The target is a DUF4142 domain-containing protein from the Telluria group of bacteria.

Target sequence: MKMKFCGAVLALVTATASYAQSVNKGDQQILKELAQANMAEVAAGEIALQKSESADVKKFAQQMVDDHTKGLQAVQNVARAKNVTLPMEPDARHKQMAEHLNTLSGAAFDKAYLADAGVKDHKAAHAKVAEAQKKATDPDVKALAAELQPTIDKHLQTVQGLASGKQ

The site is a largely helical surface that includes target Met39, Val42 and Leu72, bordered by a loop running from Leu86 to Pro90. An 85-residue minibinder meets it mainly through helix 3, with some help from helix 4.

Starting binder sequence: MDSAEAVFYKAIKEALEKGEKLSKKVIEKAFRKGLRKARKQGSEKQLIELFVAYMLANFALLLMRGAPLKAVEKQLKAARKRARQ

The two are predicted to dock like this:
Amino acid sequence: MKMKFCGAVLALVTATASYAQSVNKGDQQILKELAQANMAEVAAGEIALQKSESADVKKFAQQMVDDHTKGLQAVQNVARAKNVTLPMEPDARHKQMAEHLNTLSGAAFDKAYLADAGVKDHKAAHAKVAEAQKKATDPDVKALAAELQPTIDKHLQTVQGLASGKQ
Amino acid sequence: MDSAEAVFYKAIKEALEKGEKLSKKVIEKAFRKGLRKARKQGSEKQLIELFVAYMLANFALLLMRGAPLKAVEKQLKAARKRARQ
Repeated sequence: MKMKFCGAVLALVTATASYAQSVNKGDQQILKELAQANMAEVAAGEIALQKSESADVKKFAQQMVDDHTKGLQAVQNVARAKNVTLPMEPDARHKQMAEHLNTLSGAAFDKAYLADAGVKDHKAAHAKVAEAQKKATDPDVKALAAELQPTIDKHLQTVQGLASGKQ
Repeated sequence: MDSAEAVFYKAIKEALEKGEKLSKKVIEKAFRKGLRKARKQGSEKQLIELFVAYMLANFALLLMRGAPLKAVEKQLKAARKRARQ
């Protein structure tokens, strides 16, 4: 006879379950974009290690390979915990960047690498992690963005010096 | 003993040394070997490292790099160094 009380309890549980889906499409997209950015930097760094004859560019490229491999591991750790499947293919922009870099050599390669994979991509990554810290709803996605930010900022400062010729 | 990541790169290296080209098939076979290793050891760290290596290899395949054996040997060496840490 008094089954109406059970209905109210089920409604509260349903509302709680809806809140628990805070790893929404926006948070999933953040994880996917961070994965894409890290993979692209590793690939570009490997290309630079093979093609560049500049000691300074090679040193920067090795740092990119090492730090962005660690960054990708951090992203995958959160994605796995949240049941988010990361993309296995580069996005169009990063694919075009890598294809372009593969056509270059010498000083032209170094300039394009530092400008695109260096400055442009790290400015984009800085903006992405700042937005994620502000707008992500999942606390682990927010924490991941905060964790990645110091490394991205250091890379951007370093590469801006290299690209301008000041370092 | 090799980590799951090292097993993955070693399998790709062996396929390339036999004259196979870097391909989706070679990468998938290497991934299955690495996955068996990670599962046998029950290591979440090795599983994450394996998935990252797998993602990076698929990215490299799409870019069709000109020296795949040398690149894979370098990655295998790095994977073994990481396993000692």

All structures and changes in binding here are computed, not measured. Each mutant makes one substitution in the current lead, the best-ranked binder so far, beginning with the starting design.

## Mutant 1: Phe59→Tyr

Is Phe59→Tyr, in helix 3, likely to hurt the interaction?

Prediction: Yes, it likely hurts it badly. Binder Phe59 rests against target Met39, Ala40, Ala43 and Pro90. Tyrosine adds only a hydroxyl, yet the mutant cannot be placed reliably on the target, so there are no new contacts to explain the loss. Phenylalanine stays.

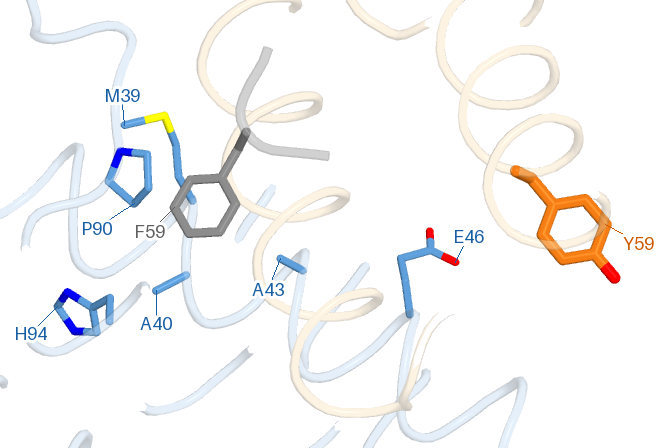
Phe59→Tyr is overlaid on the earlier pose, with the old side chain gray, the new one orange, and target residues including Met39, Ala43 and Pro90 blue. Each close-up shows one of several predicted models, with close polar atoms joined by dashes; the text counts only contacts that most of the models share.

## Mutant 2: Tyr54→Trp

I need a binder at least as good as the current lead. Does Tyr54→Trp clear that bar?

Prediction: No, it is expected to fall far short. Binder Tyr54, in helix 3, lies against Met88 of the target loop. The larger indole may fit poorly there, but no dependable binding arrangement emerges to confirm this. Tyrosine stays.

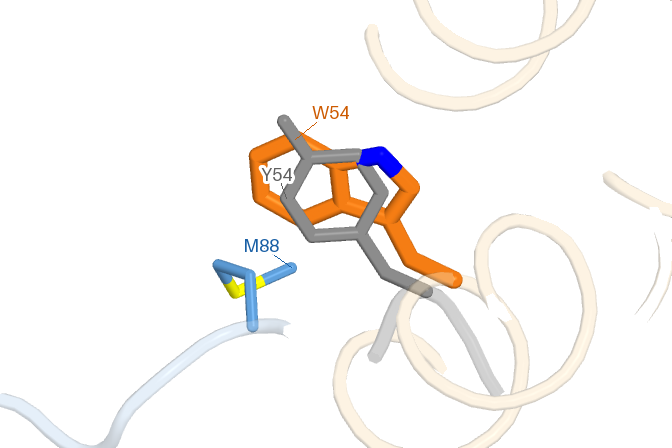
Tyr54→Trp is shown beside target Met88.

## Mutant 3: Leu56→Lys

Is Leu56→Lys favourable or unfavourable for binding?

Prediction: Strongly unfavourable, as modelled. Binder Leu56, in helix 3, sits among target Met39, Val42 and Leu72. The mutant's placement is uncertain, but burying a charge in this hydrophobic patch would plausibly be costly. The lead is unchanged.

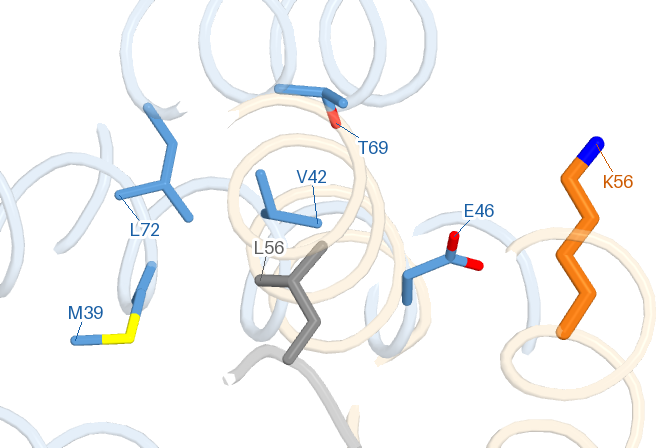
Leu56→Lys is overlaid on the earlier pose near target Met39, Val42 and Leu72.

## Mutant 4: Phe51→Glu

Could you tell me whether Phe51→Glu is likely to weaken the interaction?

Prediction: No, it should help greatly. Binder Phe51, in helix 3, simply leans on target Gln76. Glutamate hydrogen-bonds to that glutamine and lies against target Arg80, forming a salt bridge. A carboxylate apparently suits this polar area better than an aromatic ring.

Elsewhere, binder Phe59 gains contact with target Glu89, binder Met64 meets target Glu46, and a backbone hydrogen bond links binder Leu63 to target Asn102. This mutant becomes the current lead.

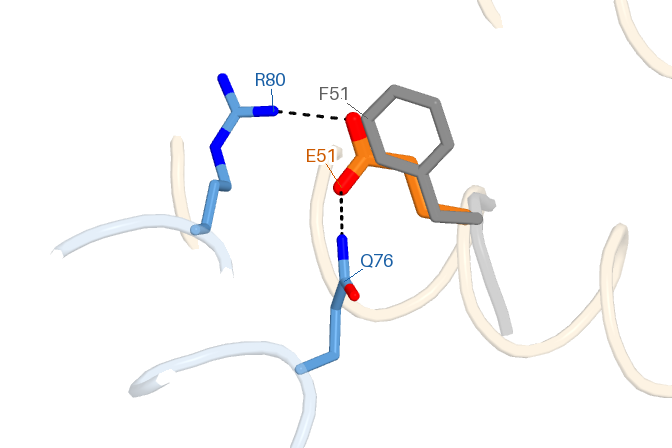
Phe51→Glu is shown with target Gln76 and Arg80.

## Mutant 5: Phe59→Ile

Does Phe59→Ile at least match the current lead?

Prediction: No, it ranks far below it. In the lead, binder Phe59 touches target Gln36, Met39, Ala40, Glu89 and Pro90, whereas isoleucine reaches Met39, Ala43 and Pro90. The binder shifts: its Leu62 and Leu63 find new partners, but its Leu56 loses target Met39 and Leu72, and its Val52 loses target Gln76. A broad ring may be needed to seat helix 3. The substitution is dropped.

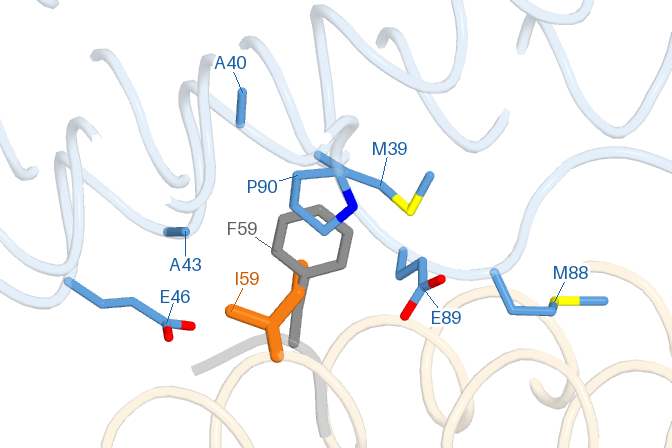
Phe59→Ile is shown among target Met39, Ala40, Ala43, Glu89 and Pro90.

## Mutant 6: Phe59→Tyr

With Glu51 now in the binder, is Phe59→Tyr favourable or unfavourable?

Prediction: Favourable for computed binding. Tyrosine keeps the ring's contacts with target Met39, Ala40, Glu89 and Pro90, and trades Gln36 for Ala43. Binder Leu63 loses its bond to target Asn102, and binder Met64 its contact with target Glu46, so the contacts do not readily explain the gain.

The same substitution fares badly in mutant 1. The backgrounds differ only at binder position 51, suggesting that Glu51 anchors the helix well enough to accommodate the hydroxyl. Tyr59 is carried forward.

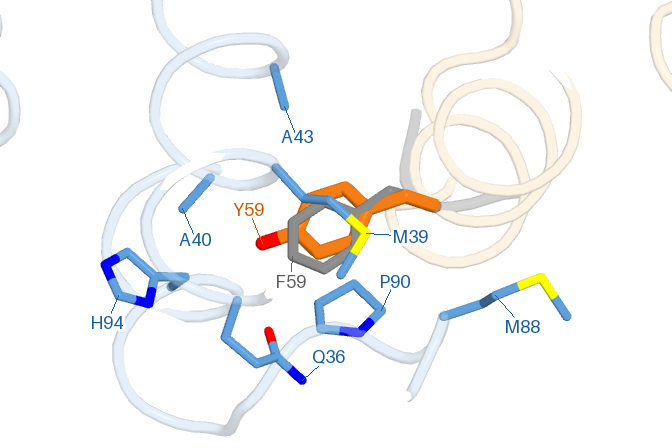
Phe59→Tyr is shown among target Gln36, Met39, Ala40, Ala43 and Pro90.

## Mutant 7: Glu51→Asp

Is Glu51→Asp likely to harm binding?

Prediction: Yes, it probably does. Aspartate retains both the hydrogen bond to target Gln76 and the salt bridge with target Arg80, while binder Pro68 loses touch with target Gln50. The shorter side chain may reach its partners with poorer geometry, though the contacts alone do not show this. Glutamate stays.

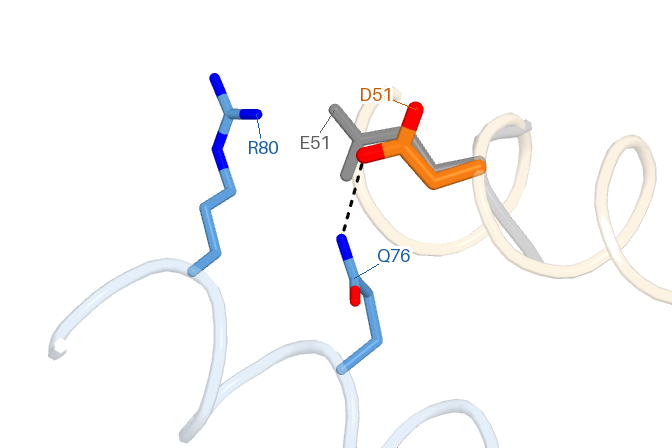
Glu51→Asp is shown with target Gln76 and Arg80.

## Mutant 8: Glu44→Gln

Does Glu44→Gln meet the standard of the current lead?

Prediction: Yes, it is expected to roughly match it. Binder Glu44, in helix 3, only grazes target Asn77 and Arg80. Glutamine hydrogen-bonds to that asparagine, but a peripheral bond competes with water and may add little. The lead keeps glutamate.

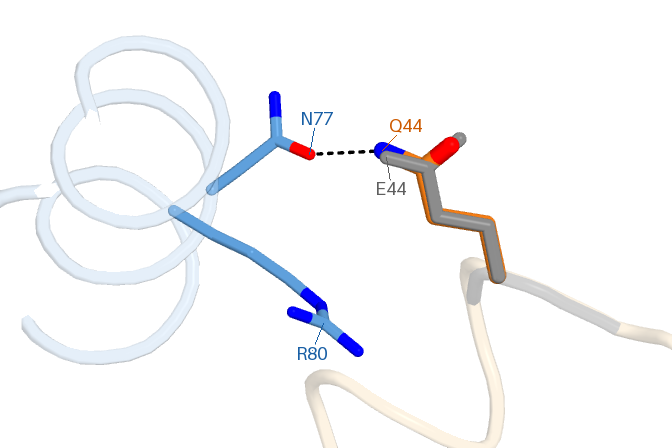
Glu44→Gln is shown near target Asn77 and Arg80.

## Mutant 9: Lys74→Arg

Is Lys74→Arg, in helix 4, favourable or unfavourable?

Prediction: Favourable, as modelled. Binder Lys74 hardly reaches target Gln62, whereas arginine forms a salt bridge with target Glu46 and rests on target Leu49. Its broad guanidinium group probably helps tie helix 4 to the site. Binder Tyr59 also gains a hydrogen bond to target Gln36, and binder Leu63 and Met64 recover their links to target Asn102 and Glu46, respectively. Arg74 joins the lead.

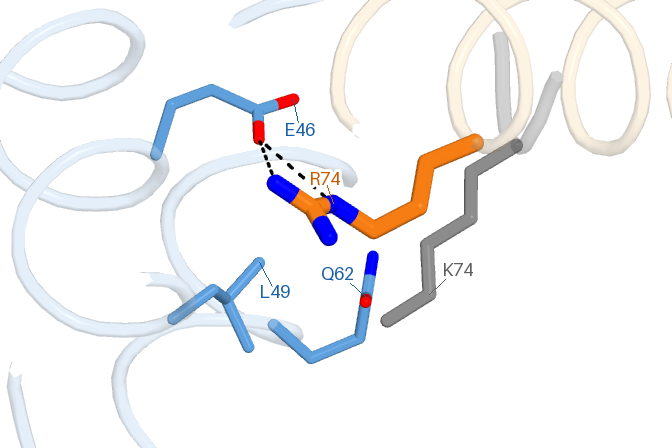
Lys74→Arg is shown with target Glu46, Leu49 and Gln62.

## Mutant 10: Glu44→Asp

Would Glu44→Asp hurt the interaction?

Prediction: No, it probably stays about the same. In this lead, binder Glu44 forms a salt bridge with target Arg80, while aspartate makes no lasting contact. The bridge seems dispensable, perhaps because binder Glu51 already pairs with that arginine. The lead is unchanged.

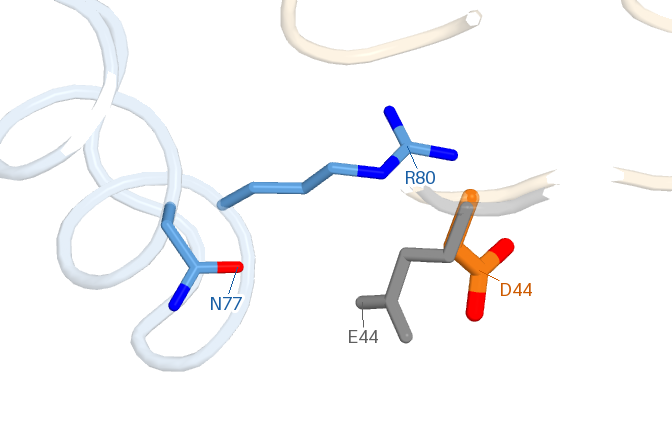
Glu44→Asp is shown near target Asn77 and Arg80.

## Mutant 11: Leu63→Val

I want nothing weaker than the current lead. Does Leu63→Val qualify?

Prediction: Yes, and it should surpass it. Binder Leu63, at the end of helix 3, touches target Pro90, Lys95 and Ala98. Valine gives up the lysine but keeps the others, along with the backbone hydrogen bond to target Asn102. No new contact accounts for the gain, though a compact side chain may fit more comfortably. Val63 is carried forward.

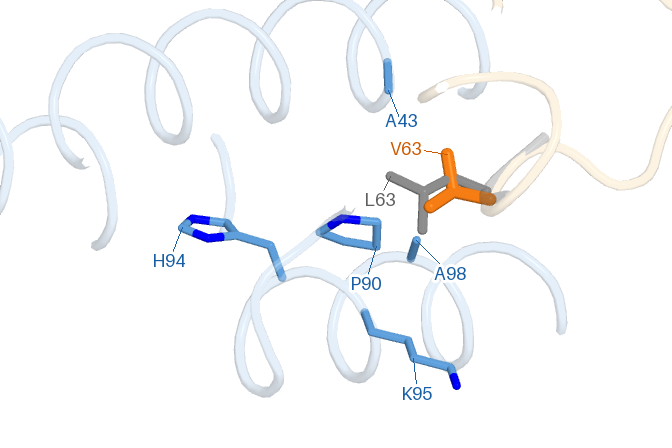
Leu63→Val is shown beside target Pro90, Lys95 and Ala98.

## Mutant 12: Leu56→Ile

Does Leu56→Ile favour or disfavour binding?

Prediction: Neither; it looks neutral. Like leucine, isoleucine touches target Val42 and Leu72, but it exchanges target Met39 for Thr69. The patch appears to accept either shape of a similarly sized hydrophobic group. Leucine stays.

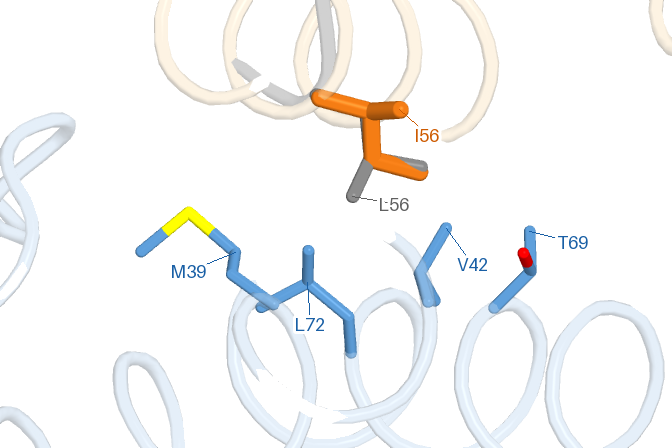
Leu56→Ile is shown among target Met39, Val42, Thr69 and Leu72.

## Mutant 13: Glu49→Tyr

Could you say whether Glu49→Tyr is likely to impair binding?

Prediction: No, little change is expected. Binder Glu49, in helix 3, just brushes target Gln73, and tyrosine lies more fully against it. Covering this flexible polar residue presumably buries little hydrophobic surface. The substitution is not kept.

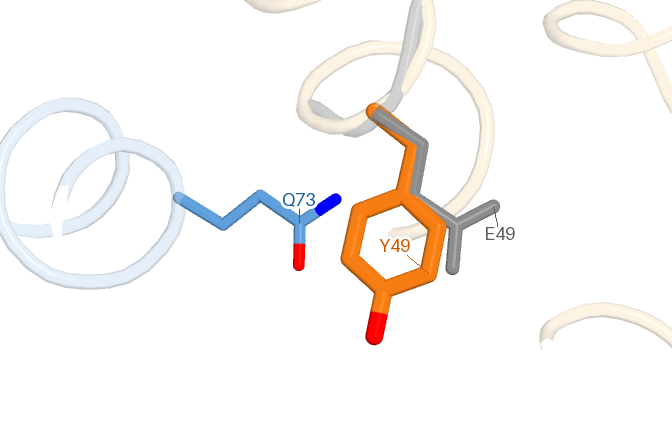
Glu49→Tyr is shown beside target Gln73.

## Mutant 14: Ala71→Val

Is Ala71→Val at least as good as the current lead?

Prediction: Yes, it ranks about level. Binder Ala71, in helix 4, scarcely meets target Glu46. Valine closes the gap, but its methyl groups probably offer little to a charged partner. Alanine stays.

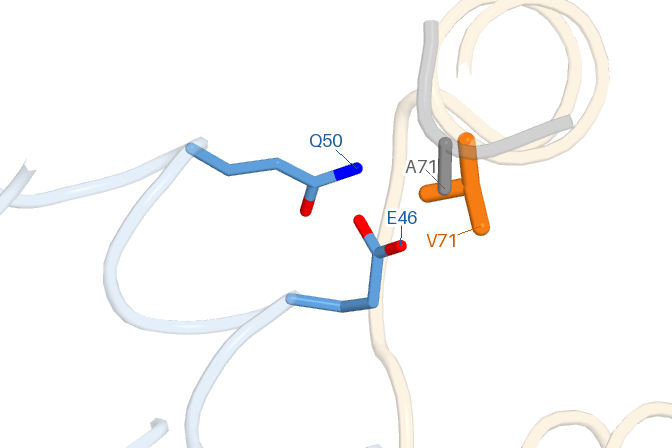
Ala71→Val is shown near target Glu46 and Gln50.

## Mutant 15: Met64→Ile

Is Met64→Ile favourable or unfavourable?

Prediction: Neither; modelled binding is about the same. Binder Met64, in the loop after helix 3, rests on target Glu46 and Ile47. Isoleucine keeps both and adds target Ala43, suggesting that either nonpolar side chain covers this surface adequately. The lead retains methionine.

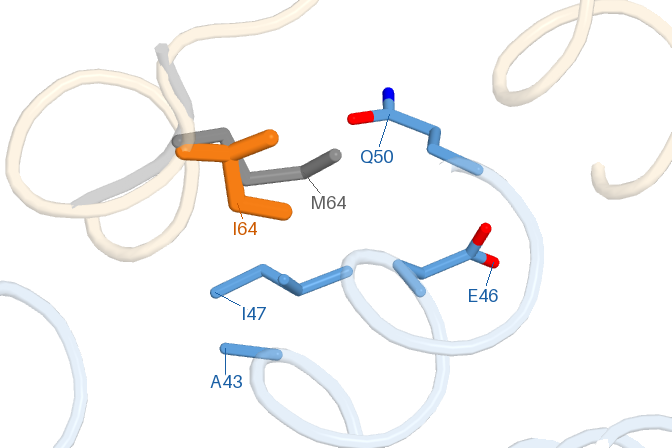
Met64→Ile is shown with target Ala43, Glu46 and Ile47.

## Mutant 16: Val63→Tyr

Is Val63→Tyr likely to hurt the interaction?

Prediction: Yes, it likely does. Tyrosine keeps valine's contacts and extends to target Lys95 and Glu99. However, binder Met55 loses target Met39 and Leu72 while gaining Gln76. Bulk at the helix end may disturb the central hydrophobic packing, which also fits valine's advantage over leucine. Valine stays.

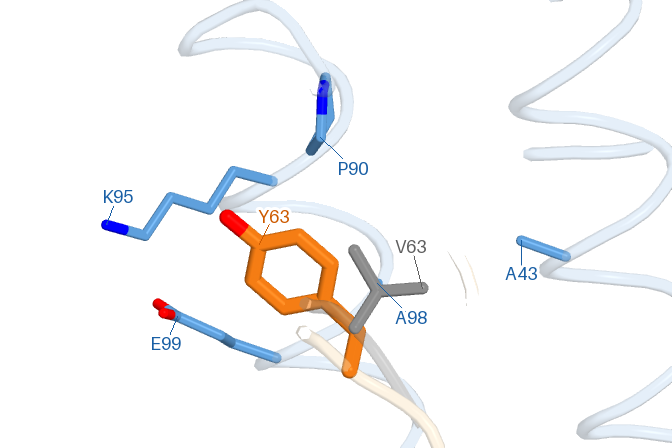
Val63→Tyr is shown with target Pro90, Lys95, Ala98 and Glu99.

## Mutant 17: Leu56→Ser

Does Leu56→Ser clear the bar set by the current lead?

Prediction: No, it is expected to fall far short. Leucine nestles against target Met39, Val42 and Leu72, whereas serine only skims the latter two. Binder Ala67 also loses its backbone hydrogen bond to target Gln50. Together with the lysine and isoleucine mutants, this suggests that the position needs hydrophobic bulk. Leucine stays.

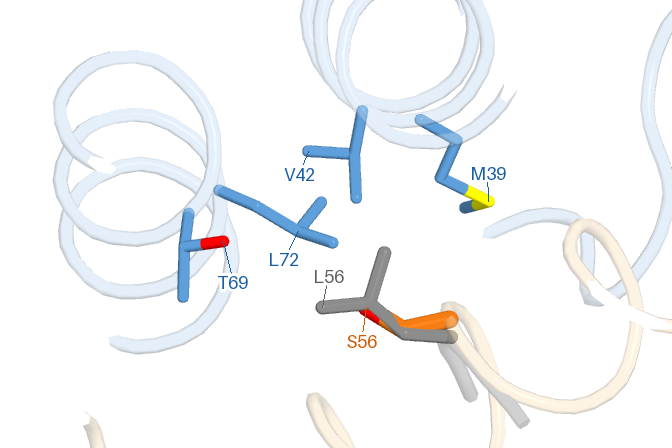
Leu56→Ser is shown among target Met39, Val42, Thr69 and Leu72.

## What the target wants from a binder

The best design overall is mutant 11, which carries Phe51→Glu, Phe59→Tyr, Leu63→Val and Lys74→Arg. Its predicted binding is far better than the starting design's, and its interface is modelled with confidence.

Final binder sequence: MDSAEAVFYKAIKEALEKGEKLSKKVIEKAFRKGLRKARKQGSEKQLIELEVAYMLANYALLVMRGAPLKAVERQLKAARKRARQ

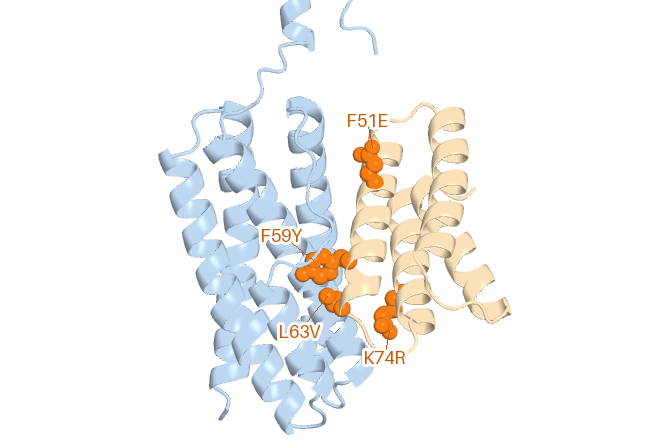
The final complex is shown with the target pale blue, the binder pale orange, and side chains that differ from the start as orange spheres.

The predictions favour a nonpolar face on binder helix 3, where Val52, Met55 and leucine or isoleucine at 56 cover the patch around target Met39, Val42 and Leu72. Binder Tyr54 and Leu62 line the target loop. Position 59 does best with an aromatic ring, preferably tyrosine once Glu51 is present, and position 63 with a compact valine.

Around this core, the predictions favour complementary polar groups: binder Glu51 facing target Gln76 and Arg80, and binder Arg74 and Gln75 facing target Glu46. The substitutions tried at binder positions 44, 49, 64 and 71 make little computed difference, even when they add contacts.

In the binder, the predictions argue against lysine or serine at 56, isoleucine at 59, tyrosine at 63, and phenylalanine or the shorter aspartate at 51. They also disfavour tryptophan at 54, though it is tried only in the starting background.